Q: The target is pantothenate synthetase from Actinomycetes, with this sequence: MTRLITTIAEMRDIRASLTGRVGLVPTMGSLHDGHLTLMRRAREQSDVLIVSDFVNPLQFGPNEDYDRYPRDLDGDLAKVDGLADYLFAPSAEEMYPAEEPFQVDVGRIGTVFEGAMRPGHFNGVATVVLKLFTIIRPDIAVFGQKDAQQLAVIRRLVRDFNVPVDIIPAPISREGSGLARSSRNAYLDEDGRWHALALSGLLKDLSGRRMPAPELLHALEQARATSSTDVQWDYAEAVDPATFEPIDSSFTGDAVVIVAARVQGVRLLDNAEITVGT

The starting design is a 67-residue minibinder: DDEDYEEEIRELAEELIDFSETIDEDDPEERKEAAKLFKEFLEMVKDSGNDEFEEMFEHFLDFLDSF

Predicted structure:
């Protein structure tokens, strides 16, 4: 039976008694099958699995929307039973007792793409992840690859602060059609779900071909030029995962293709790792 | 009552978020209901003239899909 922990002091006491590999899956609660998939991946690679359940106010814009975010701790606890050893669910007051908490400034990596549309968001993410890592001291932490920019920020945080945590990406969960799983898919009707395959279809096509950077950049330019009332591209870019900056025509090595598009008013994200050749 | 209208928009957004977390995607009635409610939400946001509601809703969806 999963043990619920609500204070930092208790979490630290428990952590000090643990032996073996400790895995962490950070969440903001409201758990679904996508989260459980991350936890199974973490379970396979750890002797003890800790899941955190914390709605981080630093990632929110206006305070009122934070207060309205749905919370179901009892439901979350039931869903992780038999899968996680501990559920760490501190209050906002427990995590941020000061009126103006210290924050991590992630710099430029937090200001492009999703960060351009959500100022301050990735600083909030980096701040809470660093706190969780210092409270829990996991050996590994699993994050979904679907949020490619977040994953890049967290990897940069770990590298630049020399945090001894292995960051393990979980592959994007997909429907049988190839559509990346998302809470947003619920709002697409059947025509919208068909059009949404433009994102995964582009990524599958690009991943299946080895090409030099100029060819890849041209293919992405062509994709952006196909925006229509059915699929409206916000971006389709290839980035260096270390900097999250667009690659140039001389790039070779591992890149990430990131896409964002609107279908029936629903904003969809997807990405794929690709090796850019010569 | 503009405040009542804005509260209705917020309540609909909360209902949509609850629906996205509990929907049986194999149930065609649930899929149709969610799509209908979302269209109603978009129309109410447009009629309100307040761009903040769409931004707030996008923010909630991002949280559902993040850690």
């Amino acid at each position: 039976m999963t043990r619920l922990i609500t204070t930092i002091a208790e979490m630290r006491d428990i952590r000090a008694s643990l032996t073996g590999r400790v895995g962490l899956v950070p969440t903001m609660g409201s758990l679904h099958d996508g989260h459980l998939t991350l936890m199974r991946r973490a379970r396979e690679q750890s002797d003890v699995l800790i899941v955190s359940d914390f709605v981080n106010p630093l990632q929110f814009g206006p305070n009122e929307d934070y207060d309205r975010y749905p919370r179901d701790l009892d439901g979350d606890l039931a869903k992780v039973d038999g899968l996680a050893d501990y559920l760490f669910a501190p209050s906002a007051e427990e995590m941020y007792p000061a009126e103006e908490p210290f924050q991590v400034d992630v710099g430029r990596i937090g200001t492009v793409f999703e960060g351009a549309m959500r100022p301050g968001h990735f600083n909030g993410v980096a701040t809470v992840v660093l706190k969780l890592f210092t409270i829990i001291r996991p050996d590994i932490a699993v994050f979904g690859q679907k949020d490619a920019q977040q994953l890049a920020v967290i990897r940069r945080l770990v590298r630049d602060f020399n945090v001894p945590v292995d960051i393990i990406p979980a592959p994007i969960s997909r429907e049988g059609s190839g559509l990346a799983r998302s809470s947003r898919n619920a709002y697409l009707d059947e025509d919208g779900r068909w059009h949404a395959l433009a994102l995964s279809g582009l990524l599958k096509d690009l991943s299946g071909r080895r090409m030099p950077a100029p060819e890849l950049l041209h293919a992405l330019e062509q994709a952006r030029a196909t925006s229509s009332t059915d699929v409206q591209w916000d971006y389709a870019e290839a980035v260096d995962p270390a900097t999250f900056e667009p690659i140039d025509s001389s790039f070779t090595g591992d890149a990430v293709v990131i896409v964002a598009a609107r279908v029936q008013g629903v904003r969809l994200l997807d990405n794929a790792e690709i090796t850019v050749g010569t | 009552d503009d405040e009542d209208y804005e509260e209705e928009i917020r309540e609909l957004a909360e209902e949509l978020i609850d629906f996205s977390e509990t929907i049986d995607e194999d149930d065609p009635e649930e899929r149709k209901e969610a799509a209908k409610l979302f269209k109603e939400f978009l129309e109410m946001v447009k009629d309100s003239g307040n761009d903040e509601f769409e931004e707030m809703f996008e923010h909630f969806l991002d949280f559902l899909d993040s850690f």

A: Every structure and outcome here is a computer prediction, and none has been measured.

Q: In the first trial, is the binder's Glu21→His likely to harm binding?

A: No, it is likely neutral. Glu21, in the first helix, only grazes the target's Ser30 and Pro70. Histidine rests against Ser30, but this brings no evident benefit. The starting design remains the template, meaning the best design so far, on which each trial is built.

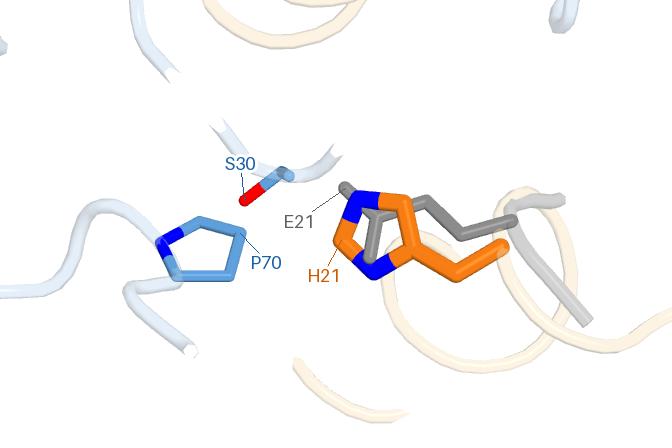
Glu21→His beside the target's Ser30 and Pro70, with the old side chain gray, the new one orange and target residues blue. Here and below, any dashes link polar atoms that lie close in one sampled model; only those that persist from model to model count as bonds in the text.

Q: Does Asp62→Ala leave predicted binding intact?

A: Yes, essentially untouched. Asp62, in the third helix, forms salt bridges with the target's Arg118 and Arg184, but also sits near its negatively charged Glu114. Alanine gives up both the attraction and the repulsion, which may roughly cancel. The template keeps Asp62.

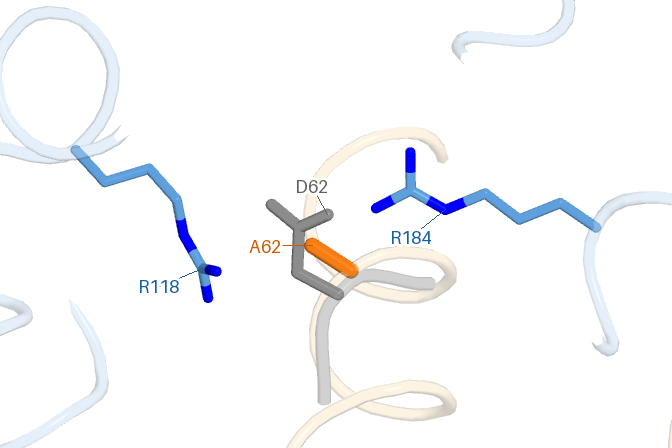
Asp62→Ala with the target's Arg118 and Arg184.

Q: How would you classify the predicted effect of Ser20→Phe on affinity: enhancing, neutral or detrimental?

A: Neutral. Ser20, in the first helix, lies against the target's Ser183 and Tyr187. Phenylalanine reaches Ala186 as well, while the binder's Ile23 loses its hold on that same residue. The ring may simply trade one contact for another, and it is not kept.

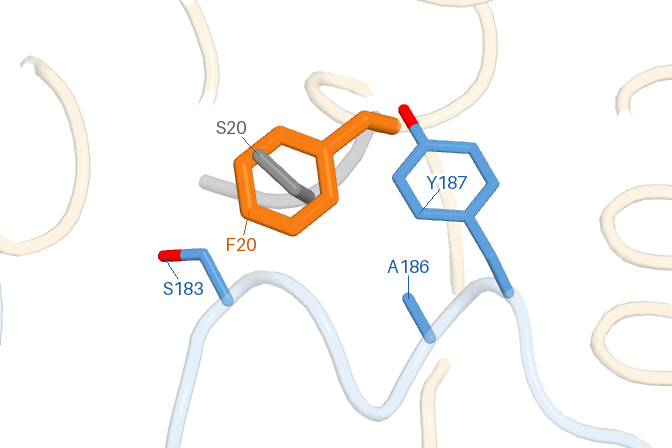
Ser20→Phe with the target's Ser183, Ala186 and Tyr187.

Q: Relative to the template, is Phe38→Tyr + Phe60→Ile expected to bind more tightly or more loosely?

A: Neither; predicted affinity is about the same. In the second helix, Tyr38 preserves phenylalanine's packing against the target's Tyr187, Gly265 and Val266, and its hydroxyl adds a hydrogen bond to the Gly265 backbone. In the third helix, Phe60 lies against the target's Asp65, Arg68 and Tyr69, whereas isoleucine only brushes Tyr69 and Pro70. A gain could be masking a loss, or both swaps could matter little. Neither is carried forward.

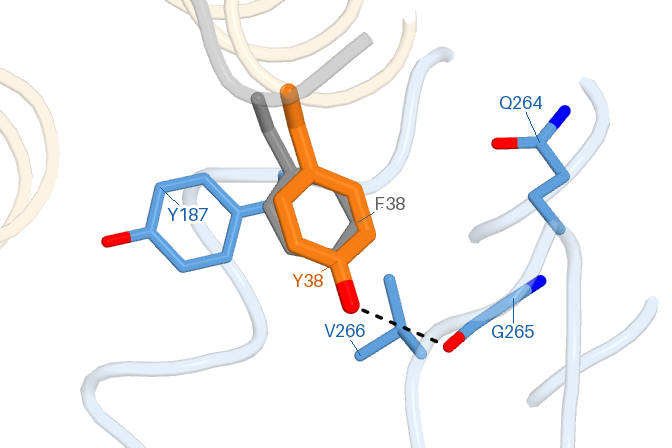
Phe38→Tyr with the target's Tyr187, Gly265 and Val266.

Q: Is Phe60→Leu, on its own, a neutral change for predicted binding?

A: Yes, neutral. Leucine still meets the target's Tyr69 but no longer reaches its Asp65 or Arg68. That suggests the broad face of the ring is dispensable here, though the template retains Phe60.

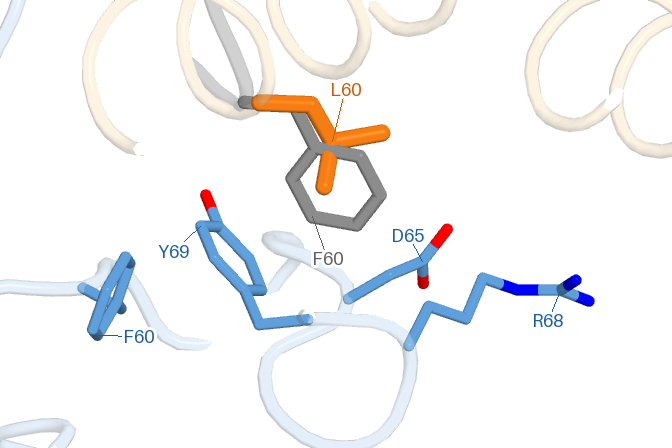
Phe60→Leu with the target's Asp65, Arg68 and Tyr69.

Q: Is His59→Ala likely to be harmful to binding?

A: No, it is likely beneficial, and by a large margin. His59, in the third helix, hydrogen-bonds to the backbone of the target's Gln59 and leans on the target's Phe60. Alanine gives up those contacts and settles against Glu64 in the same target loop. Elsewhere, the binder's Leu42 comes to rest on the target's Gly265. Perhaps histidine is too bulky for this spot, and a methyl group lets the helix seat better. Ala59 enters the template.

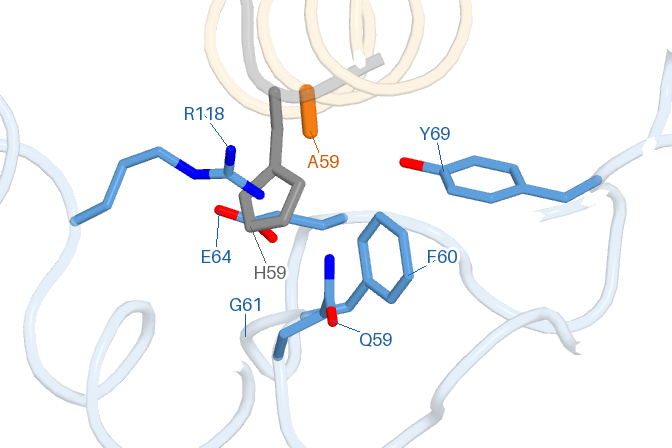
His59→Ala with the target's Gln59, Phe60 and Glu64.

Q: Does Ala35→Ser leave binding intact in the predictions?

A: Yes, and it improves it. Ala35, in the second helix, touches the target's Asp189. Serine keeps that contact and adds a hydrogen bond to the backbone of the target's Tyr187. The hydroxyl plausibly helps by supplying a polar partner with very little extra bulk. Ser35 is carried forward.

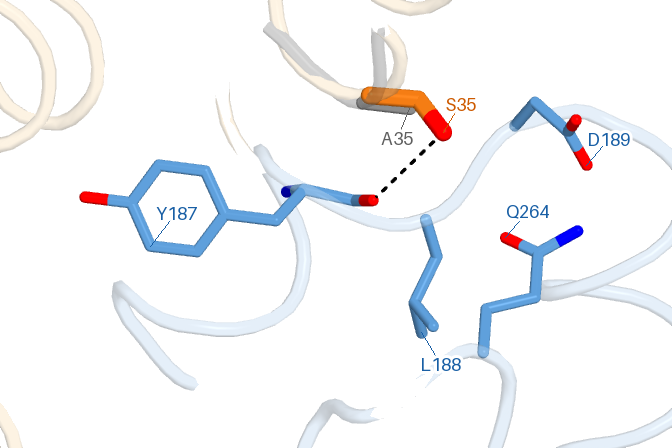
Ala35→Ser with the target's Tyr187 and Asp189.

Q: Is the predicted effect of Phe38→Leu enhancing, neutral or detrimental?

A: Detrimental. The binder's Phe38 spans the target's Tyr187, Gly265 and Val266, while leucine reaches only Tyr187. New contacts elsewhere, including a hydrogen bond from the binder's Ser35 to the target's Gln264, do not make up the difference. Since tyrosine covers the whole patch in the earlier paired trial, this position appears to need the reach of an aromatic ring. Phe38 stays.

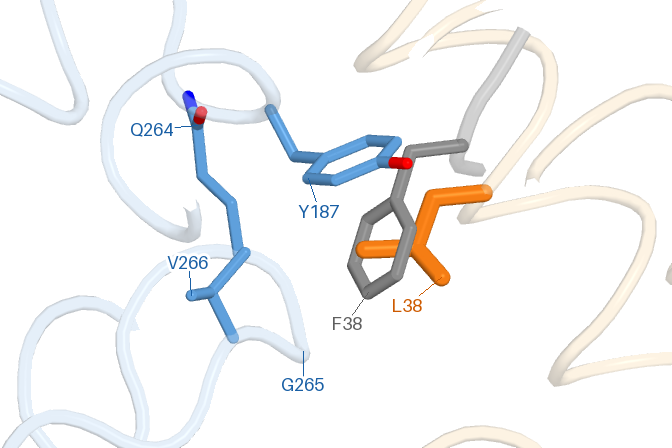
Phe38→Leu with the target's Tyr187, Gly265 and Val266.

Q: Is the Glu14→Tyr + Glu25→Gln variant predicted to be a tighter or a looser binder than the template?

A: Tighter. In this template, Glu14 in the first helix hardly meets the target's Arg68. Tyrosine lies against that arginine and hydrogen-bonds to the target's Asp65. Glu25, in the loop after the helix, sits near the like charge of the target's Glu175. Glutamine removes that repulsion, hydrogen-bonds to the target's Ser182 backbone and nestles against Asn185 and Ala186. Either swap or both could be responsible, and both join the template.

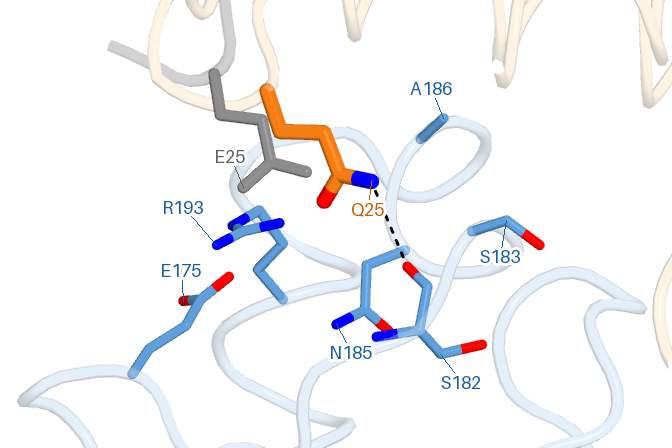
Glu25→Gln with the target's Glu175, Ser182, Asn185 and Ala186.

Q: Is Gln25→Arg expected to be neutral as far as binding goes?

A: Yes, neutral. Arginine loses glutamine's hydrogen bond and packing, and only skims the target's Ser182 and Ser183. So glutamine's particular contacts seem unnecessary. If position 25 contributes to the previous gain, it may be through shedding the negative charge, which both residues do. The template keeps Gln25.

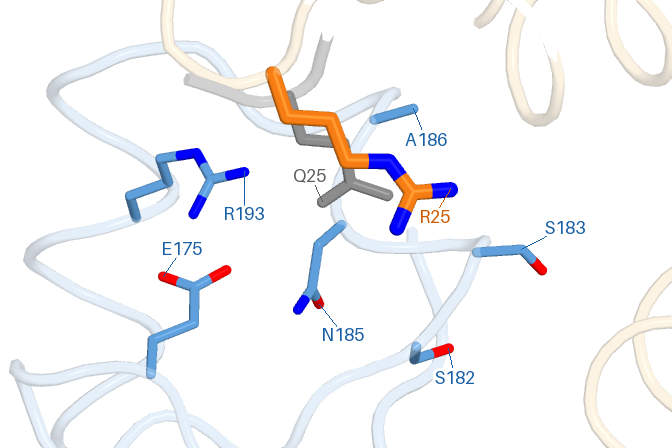
Gln25→Arg with the target's Ser182, Ser183, Asn185 and Ala186.

Q: Is Ala59→Ser likely to harm binding?

A: Yes, it is likely harmful, and Ala59 stays. Serine still touches the target's Glu64 and even adds a hydrogen bond to it, so the contacts alone do not explain the drop. A hydroxyl can be costly to strip of water, and serine favors a helix less than alanine does. Taken with histidine, this suggests that position 59 suits something both small and nonpolar.

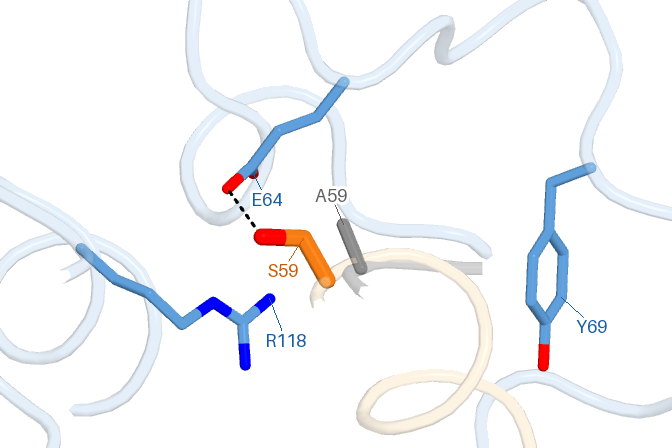
Ala59→Ser with the target's Glu64, Tyr69 and Arg118.

Q: Does Phe60→Gln leave predicted binding intact?

A: Yes, essentially untouched. The binder's Phe60 now rests on the target's Arg68, Tyr69 and Pro70. Glutamine exchanges that packing for hydrogen bonds to the backbone of the target's Glu64 and Asp65. This loop seems to accept either a greasy or a polar partner, and the template is unchanged.

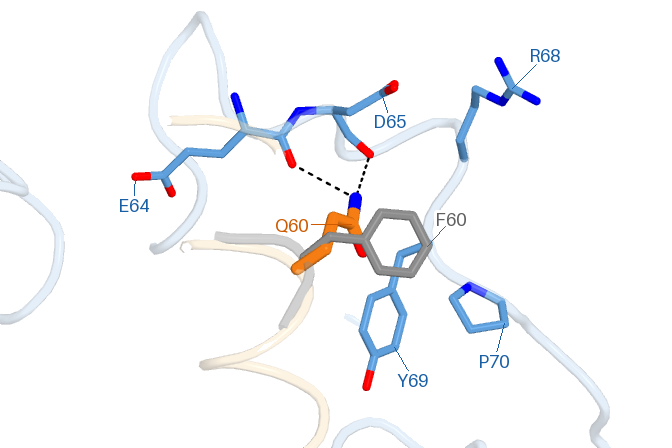
Phe60→Gln with the target's Glu64, Asp65, Arg68, Tyr69 and Pro70.

Q: How would you classify Glu58→Gln for predicted affinity: enhancing, neutral or detrimental?

A: Detrimental. Glu58, in the third helix, holds the target's Arg184 through a salt bridge and a backbone hydrogen bond. Glutamine has nearly the same shape and still hydrogen-bonds to Arg184, but cannot pair with its charge. The binder's Asp65 also loses its salt bridge to that arginine. The negative charge at position 58 probably matters, and Glu58 is retained.

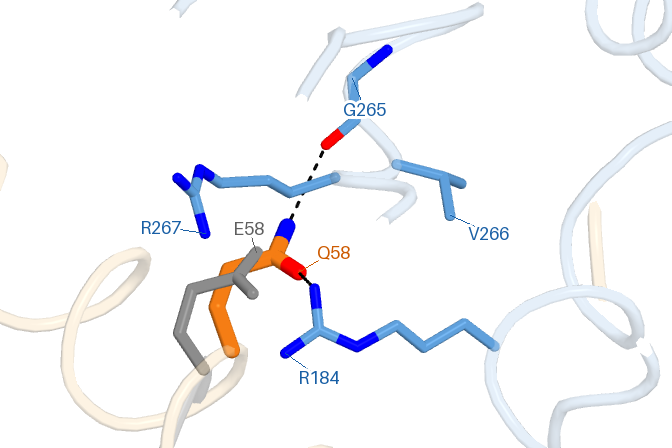
Glu58→Gln with the target's Arg184 and Arg267.

Q: Compared with the template, is Phe19→Ile expected to bind more tightly or more loosely?

A: More tightly, and Ile19 is carried forward. Neither residue at this first-helix position makes lasting contact with the target, so the contacts do not account for the gain. An adjustment in how the binder's helices fit together is possible, but that is conjecture. The salt bridge between the binder's Asp65 and the target's Arg184 disappears here too, so its loss alone is unlikely to explain the previous trial.

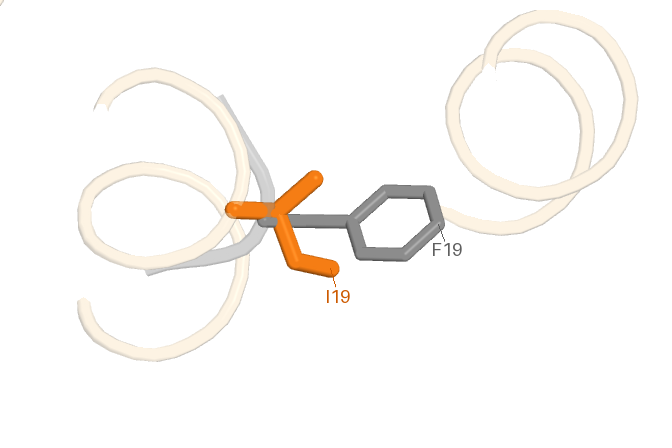
Phe19→Ile, with no target residue close enough to be drawn.

Q: Is Ser20→Ala a neutral change for predicted binding?

A: Yes, neutral. Serine sits against the target's Ser183, while alanine makes only glancing contact with Ser183, Ala186 and Tyr187. With phenylalanine also tolerated on an earlier template, position 20 appears fairly indifferent to size. Ser20 remains.

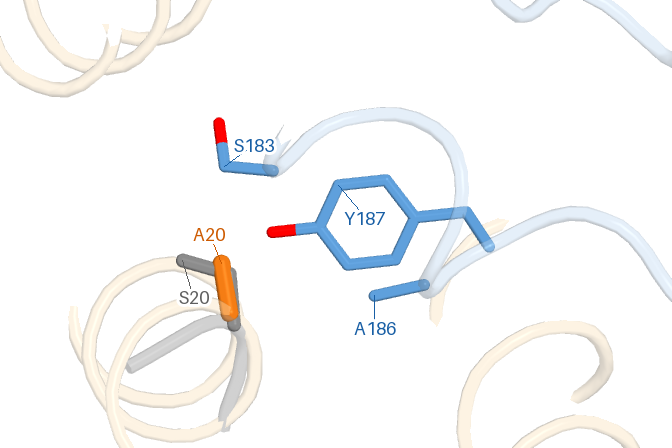
Ser20→Ala with the target's Ser183, Ala186 and Tyr187.

Q: Is Phe63→Asn likely to be harmful to binding?

A: No, it is likely neutral. Phe63, in the third helix, is surrounded by the target's Met28, Gln59, Phe60, Tyr69, Arg118 and His121. Asparagine keeps the packing with Met28, Phe60 and Tyr69, and adds a hydrogen bond to Arg118 and a backbone hydrogen bond with Tyr69. These polar contacts may compensate for the missing ring. The template keeps Phe63.

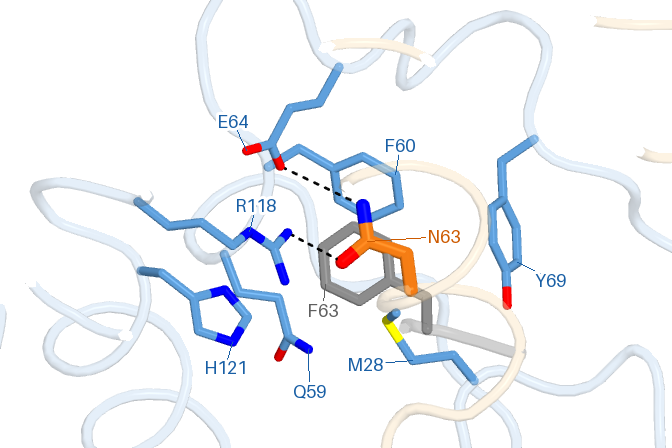
Phe63→Asn with the target's Met28, Phe60, Tyr69, Arg118 and His121.

Q: Does Ser35→Lys + Asp65→Leu leave predicted binding intact?

A: No, it impairs it severely, and neither swap is kept. Lys35 gives up serine's hydrogen bond to the target's Tyr187 backbone. It gains a salt bridge with the target's Asp189, but the binder's Lys39 loses its own bridge to that residue. The binder's Asp65, near the end of the third helix, forms a salt bridge with the target's Lys146 and hydrogen bonds with Ser182 and Ser183. Leucine can make none of these and merely brushes the target's His32. Losing that polar network is a plausible cause, but the two swaps cannot be separated.

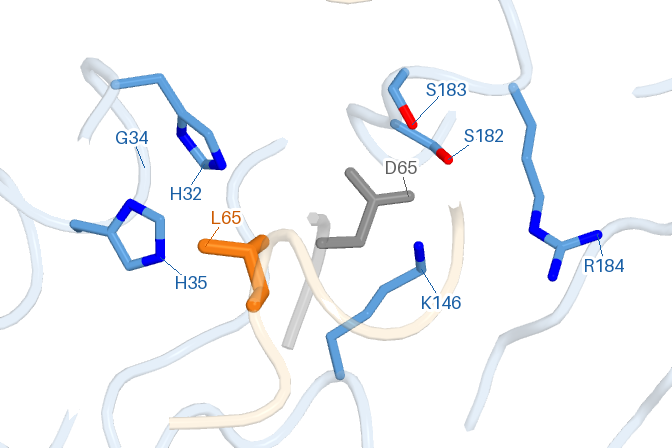
Asp65→Leu with the target's His32, Lys146, Ser182 and Ser183.

Q: Which design comes out best overall?

A: The template carrying Glu14→Tyr + Phe19→Ile + Glu25→Gln + Ala35→Ser + His59→Ala. It is predicted to bind far better than the starting design, and its interface is modelled with confidence.

Its sequence is: DDEDYEEEIRELAYELIDISETIDQDDPEERKEASKLFKEFLEMVKDSGNDEFEEMFEAFLDFLDSF

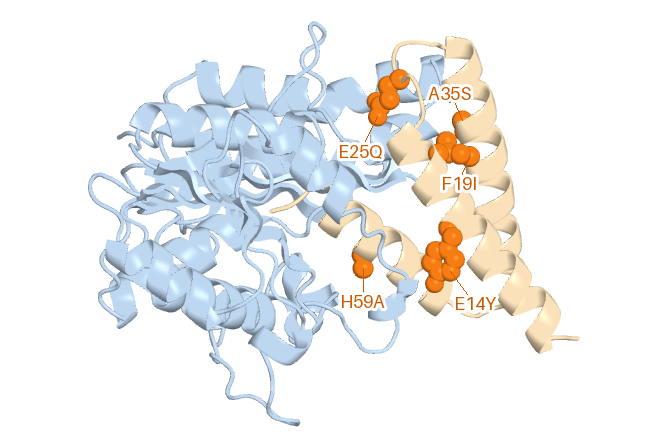
The final complex, with the target pale blue, the binder pale orange and the side chains that differ from the start as orange spheres.

Q: What does this target want from a binder?

A: The predictions favor a small, nonpolar side chain at binder position 59, against the target's Glu64. They favor an aromatic ring at 38 to span the target's Tyr187, Gly265 and Val266, a small hydrogen-bonding residue at 35 for the Tyr187 backbone, and a negative charge at 58 facing Arg184.

Tyr14 with Gln25 is favored as a pair, and Ile19 helps without steady target contact. The binder's Asp65 looks worth preserving for the target's Lys146, Ser182 and Ser183, though it is only changed alongside another swap. Binder positions 20, 21, 60, 62 and 63 tolerate the replacements tried, even where they touch the target extensively.

The predictions argue against histidine or serine at 59, shrinking the ring at 38 to leucine, neutralizing Glu58, and combining Lys35 with Leu65. An added hydrogen bond is no guarantee of a predicted gain: the same alanine-to-serine swap helps at 35 and hurts at 59.